Biochemist: The target is Crk-like protein, a signalling adaptor, possibly just one domain of it, and the binder is a nanobody.

Target sequence: GSSGSSGPLPSTQNGPVFAKAIQKRVPCAYDKTALALEVGDIVKVTRMNINGQWEGEVNGRKGLFPFTHVKIFDPQNPDENESGPSSG

Starting nanobody: QVQLQESGGGLVQPGGSLRLSCAASGSDFDLLRMGWYRQAPGKQREQVATIIQLNIQLYADSVKGRFTISRDNAKNTVYLQMNSLKPEDTAVYYCNALFRRRDGKVYESWGQGTQVTVSS

Here is the predicted structure of the unmutated complex.
Amino acid sequence: GSSGSSGPLPSTQNGPVFAKAIQKRVPCAYDKTALALEVGDIVKVTRMNINGQWEGEVNGRKGLFPFTHVKIFDPQNPDENESGPSSG
Amino acid sequence: QVQLQESGGGLVQPGGSLRLSCAASGSDFDLLRMGWYRQAPGKQREQVATIIQLNIQLYADSVKGRFTISRDNAKNTVYLQMNSLKPEDTAVYYCNALFRRRDGKVYESWGQGTQVTVSS
Repeated sequence: GSSGSSGPLPSTQNGPVFAKAIQKRVPCAYDKTALALEVGDIVKVTRMNINGQWEGEVNGRKGLFPFTHVKIFDPQNPDENESGPSSG
Repeated sequence: QVQLQESGGGLVQPGGSLRLSCAASGSDFDLLRMGWYRQAPGKQREQVATIIQLNIQLYADSVKGRFTISRDNAKNTVYLQMNSLKPEDTAVYYCNALFRRRDGKVYESWGQGTQVTVSS
């Protein structure tokens, strides 16, 4: 077994962290831990495990999702949402 | 592809400090995460520190308070400041990046590694 850094919530509580879903996520029907995402969903991020499996909620539903399916935004710093160099 | 160039490893006494650097080069990518892993002989590679969008920093419990990750966006470079080094920190340290290409898929790049040795 691997001794990863997964576990209890790290110090992510410097205020709410919000992300916008940029990819649709359709988990397997029997996976009760996964959070379904539609493009444009606003996710309230409640845990940021260092390994990239994050916990959050959408419309009162909680679950795990990969951080790569969302883009964090900060209303106080909105230009971060558009800083990607890729034109594609 | 994103290419990663590490530097800053070496031999240091317990209690000493080192600063690792990792420069990312390439084009046409959306950089999602950069960070550091380490692997000691006979052990599994473990995540040490990571920096993501909005400069959010995440650390393994074993290094909190001693290590600091930072980023220089102008140089596309991340740094790992390692203070209060212990023999247990001896490992090869690898820079790692996750990035998105135009096809929407996530890719991963690794540096070649830099040795950090903390000798008592």

Where is the site?

Structural biologist: On a largely hydrophobic patch formed by the target's M48, I50, W54, F67, T68 and I72. All three CDRs touch it, as does framework Q47, numbering each chain sequentially. The structures are computer models, and the effects on binding are predicted from them, not measured.

Biochemist: What do the nanobody mutations D28N, Q53F and I56Y do together?

Structural biologist: The design ranks worse. In CDR2, F53 settles against target W54 and I72, and Y56 reaches beyond target M48 to Q13, V17 and I72. But the nanobody moves, and its L54 loses target I72. N28, like the aspartate, makes no lasting contact.

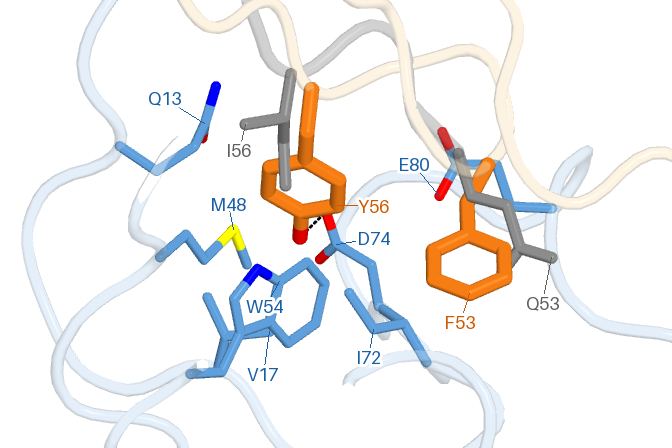
I56Y and Q53F near target V17, M48, W54 and I72, with old side chains gray, new ones orange and target residues blue. These views use one predicted model apiece and draw its polar contacts as dashes; a bond that most other predictions lack is treated as absent in the text.

Biochemist: And D30E, I52F, Q53F and Q57R?

Structural biologist: That ranks better and becomes the working design. I52 touched only target W54, whereas F52 also covers I50, G52 and F67. Position 53 goes from grazing the target to resting on its W54, F67 and I72. E30 only brushes target K71, R57 makes no stable contact, and L54 again loses target I72. The rings plausibly suit this aromatic patch, though no mutation is isolated.

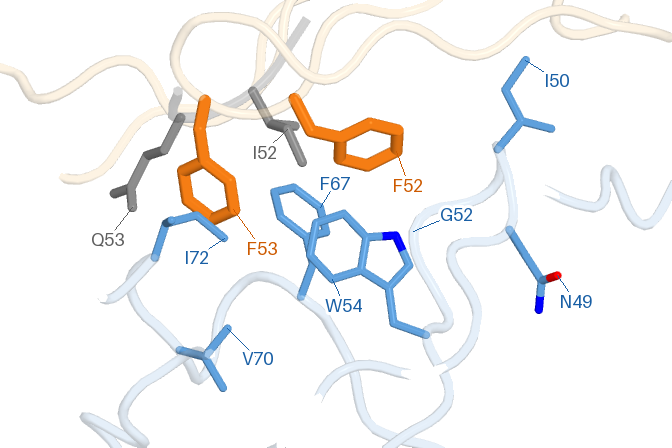
I52F and Q53F beside target I50, G52, W54, F67 and I72.

Biochemist: What about I56Y alone?

Structural biologist: It is expected to hurt badly. Tyrosine keeps target M48 but trades I72 for V17, the nanobody repositions, and F52 loses target I50. The larger ring may not fit in this setting.

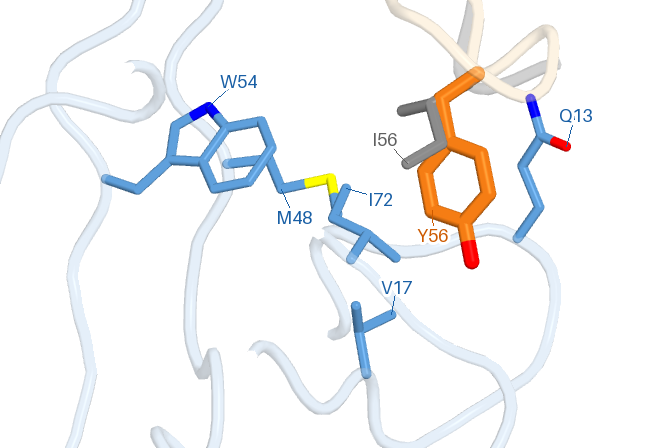
I56Y with target V17, M48, W54 and I72.

Biochemist: How do F29I, T50P and G104R fare?

Structural biologist: They give a poorer predicted binder. Positions 29 and 104 lose faint contacts with target P85 and Q23, respectively. P50 touches target I50 as threonine did, but F52 no longer does. Proline might distort the strand leading into CDR2.

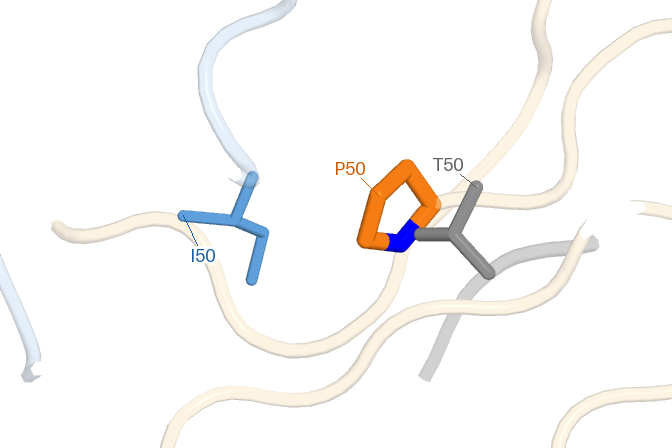
T50P next to target I50.

Biochemist: And D28N by itself?

Structural biologist: It ranks about the same and isn't kept. The nanobody shifts, but neither side chain at this CDR1 position engages the target, so the charge seems to matter little.

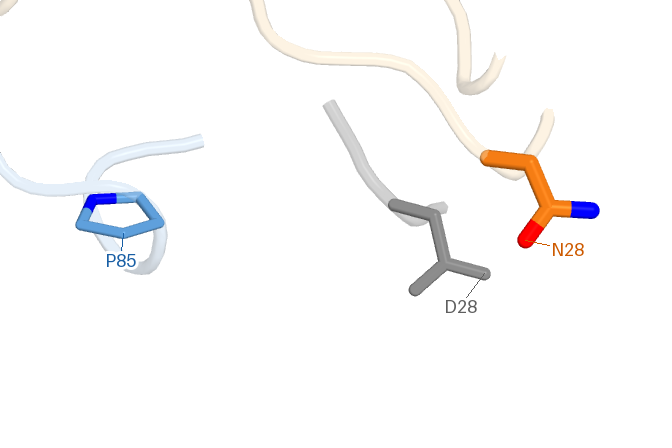
D28N with target P85.

Biochemist: What happens with D28Q, F29G, L32F and V106I?

Structural biologist: The design ranks far worse. L32 lay against target F67 and V106 against T68, but now there is no reliable binding arrangement to inspect. Extra bulk there, or a CDR1 loosened by glycine, could be responsible.

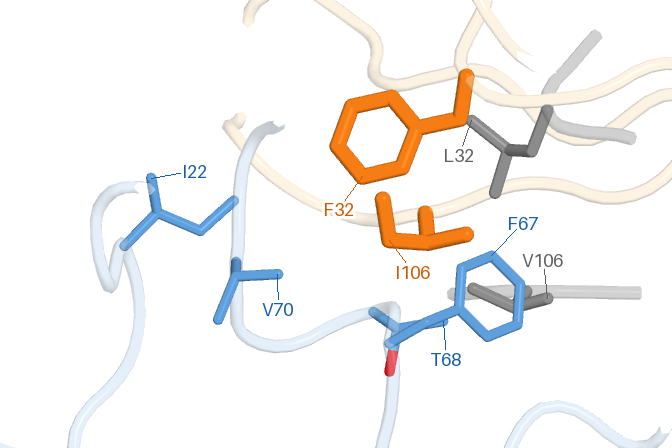
L32F and V106I near target I22, F67, T68 and V70.

Biochemist: Suppose I56Y comes with R33A and L98I?

Structural biologist: That is a better predicted binder, and the new working design. The nanobody shifts, yet A33 and I98 still meet target F67, and Y56 holds target M48 and I72 as isoleucine did. The contacts don't explain the gain. Since I56Y alone ranked far worse, trimming the arginine or reshaping position 98 may let the tyrosine fit.

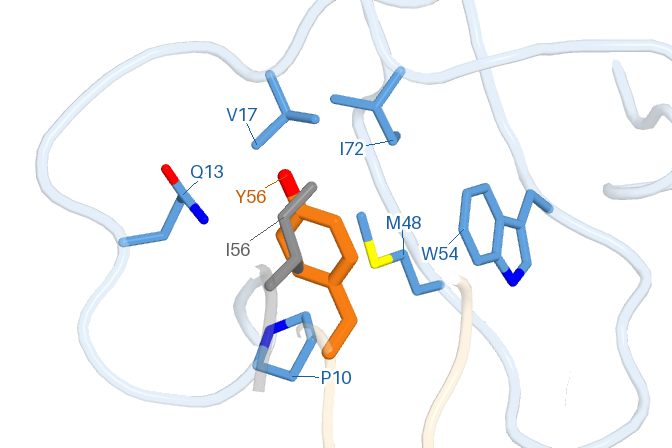
I56Y among target P10, V17, M48, W54 and I72.

Biochemist: What does N55I do?

Structural biologist: It is expected to help, and joins the working design. Neither side chain makes a lasting target contact, so any effect is presumably indirect, perhaps through the shape of CDR2. Neighbouring Y56 now lies against target P10 and V17 as well as M48 and I72.

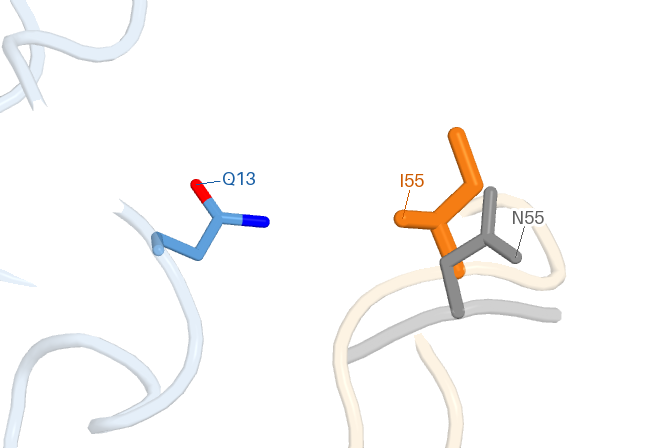
N55I with target Q13.

Biochemist: How about L32E, Y56E and Y59F?

Structural biologist: Together they rank much worse, and the nanobody cannot be placed with confidence. L32 sat on target F67 and T68, and Y56 on hydrophobic side chains, where glutamate's charge would probably be costly to bury. Y59 only grazed target S5 and I50.

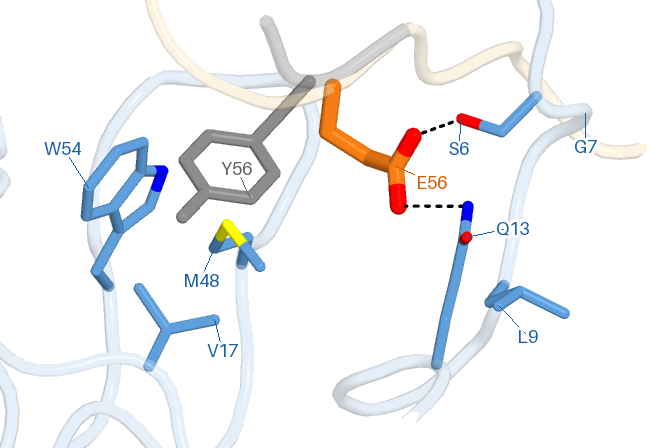
Y56E near target Q13, V17, M48 and W54.

Biochemist: And Y56F, Y59G and R100S?

Structural biologist: This is also a much poorer predicted binder, with no dependable placement. Position 56 keeps its ring, but serine is probably too short to replace R100's hydrogen bond to the target's T68 backbone, and glycine may loosen CDR2. The effects can't be separated.

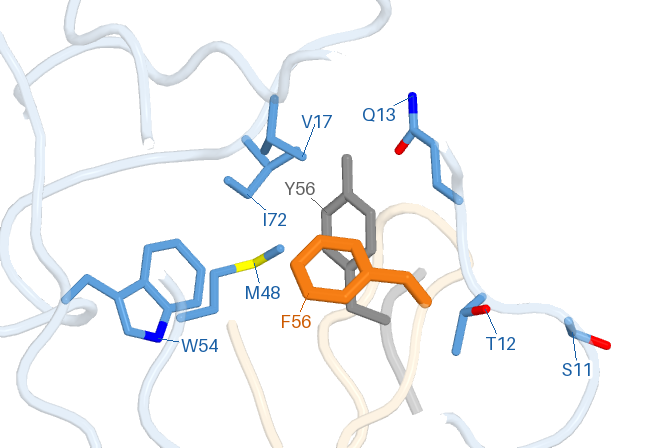
Y56F near target V17, M48, W54 and I72.

Biochemist: What about F52L alone?

Structural biologist: It is expected to hurt a great deal. Leucine keeps target W54 and F67 but loses I50 and G52. Being hydrophobic seems insufficient here, and the ring's breadth probably matters.

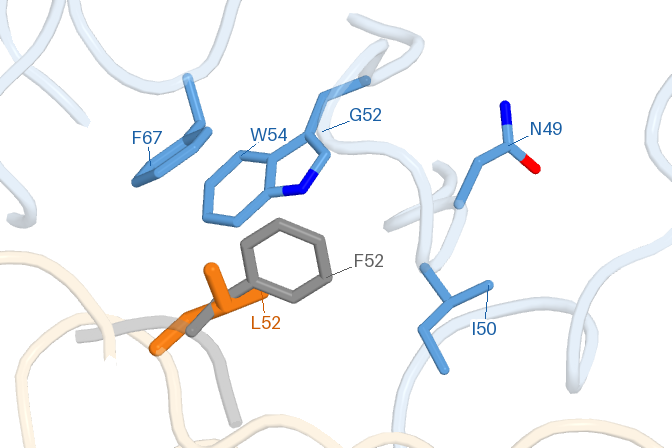
F52L beside target I50, G52, W54 and F67.

Biochemist: And L32Y, F52M and Y59F?

Structural biologist: They rank far worse, leaving the binding arrangement uncertain. Methionine gives up the flat ring that spanned target I50, G52, W54 and F67, while tyrosine could crowd the spot L32 filled by target F67 and T68. Neither explanation is established.

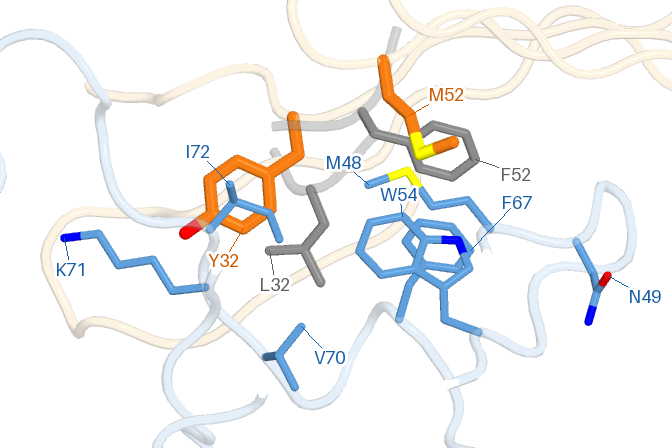
F52M and L32Y near target M48, W54, F67 and V70.

Biochemist: What does F52I do by itself?

Structural biologist: Restoring the starting residue ranks worse. Like leucine, it retains target W54 and F67 and loses I50 and G52, which supports the case for phenylalanine. These contacts don't explain why leucine's penalty is larger.

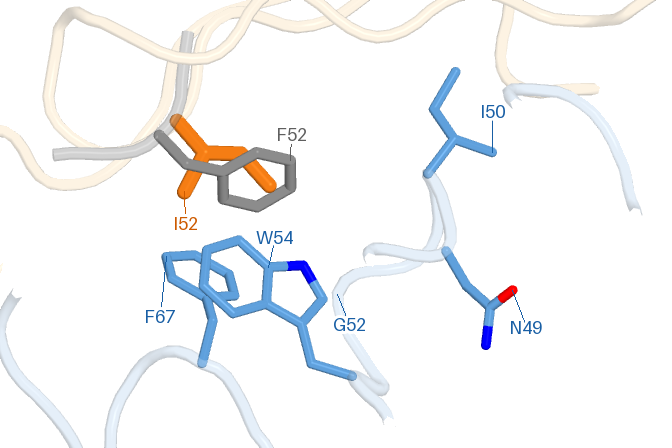
F52I beside target I50, G52, W54 and F67.

Biochemist: How do L32V, T50M and Y56T compare?

Structural biologist: They are expected to hurt severely. V32 keeps target F67 but loses T68, and T56 holds only target M48, giving up P10, V17 and I72. The nanobody moves, M50 sits more firmly on target I50, Q47 gains a hydrogen bond to the target's N51 backbone, and F53 reaches target K71. Those gains apparently don't offset the losses.

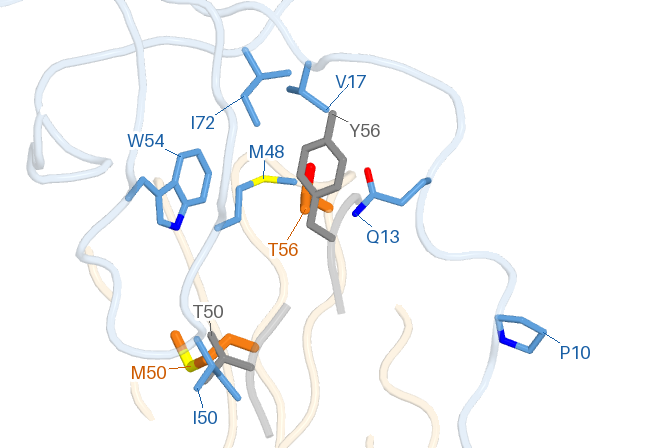
Y56T and T50M with target P10, V17, M48, I50 and I72.

Biochemist: What about Y56G, Y59S and R100L?

Structural biologist: The design ranks much worse and has no trustworthy placement. Glycine removes the side chain that covered target P10, V17, M48 and I72, and leucine's side chain cannot make R100's hydrogen bond. Either could contribute, as could S59.

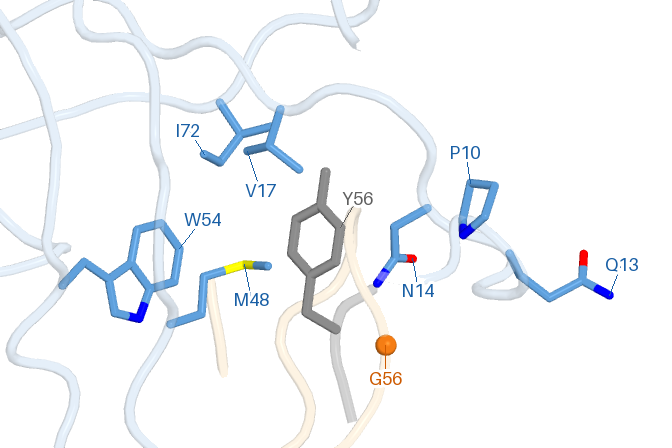
Y56G near target P10, V17, M48 and I72.

Biochemist: And F52I, L54G, Y56I and K105S?

Structural biologist: That is a poorer predicted binder, and the nanobody shifts. I52 again misses target I50 and G52, while I56 keeps target M48 and I72, adds W54, and loses P10 and V17. Positions 54 and 105 have no lasting contact before or after. F52I ranked worse alone, so the others' share is unclear.

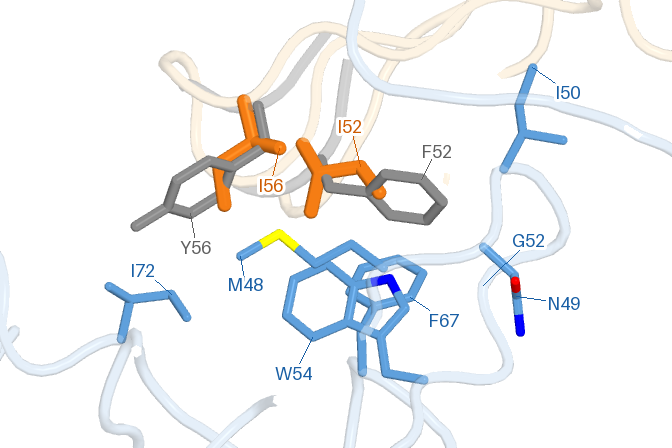
Y56I and F52I with target M48, I50, G52, W54, F67 and I72.

Biochemist: What does F53L do?

Structural biologist: It ranks worse. Leucine still meets target W54, F67 and I72 but no longer reaches V70, suggesting that the ring fills this hydrophobic surface more completely.

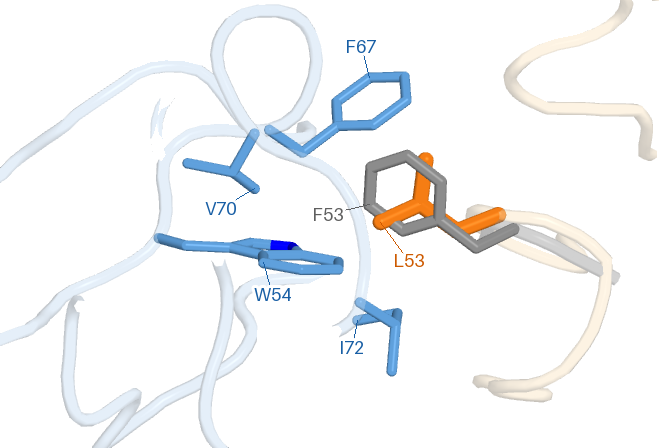
F53L beside target W54, F67, V70 and I72.

Biochemist: Which design comes out best overall?

Structural biologist: The one carrying D30E, R33A, I52F, Q53F, N55I, I56Y, Q57R and L98I. It ranks far better than the start, with moderate confidence in its predicted interface.

Final nanobody: QVQLQESGGGLVQPGGSLRLSCAASGSDFELLAMGWYRQAPGKQREQVATIFFLIYRLYADSVKGRFTISRDNAKNTVYLQMNSLKPEDTAVYYCNAIFRRRDGKVYESWGQGTQVTVSS

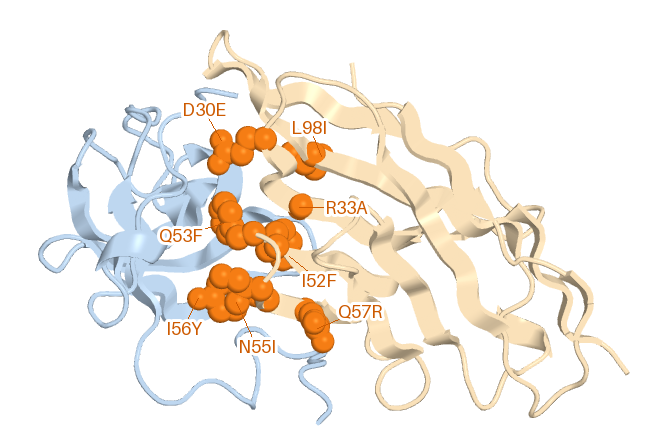
The whole final complex, with the target pale blue, the nanobody pale orange and side chains that differ from the start as orange spheres.

Biochemist: So what does this target want from a binder?

Structural biologist: The predictions favor an aromatic CDR2. The clearest evidence is for F52, spanning target I50, G52, W54 and F67, and F53, over target W54, F67, V70 and I72. Y56 covers target P10, V17, M48 and I72, but depends on context, ranking better only when introduced with R33A and L98I. Isoleucine is favored over asparagine at 55, without direct contact.

Around that core, the best design has nonpolar L32, A33 and I98 on target F67, V106 on target T68, and L58 on target M48 and I50. Q47 and R100 hydrogen-bond to the target backbone at I50 and T68, respectively. None of these was varied alone.

Above all, the predictions favor avoiding aliphatic replacements for F52 or F53. Small or charged residues at 56, and replacing L32 or R100, also look risky, though those came only in combinations.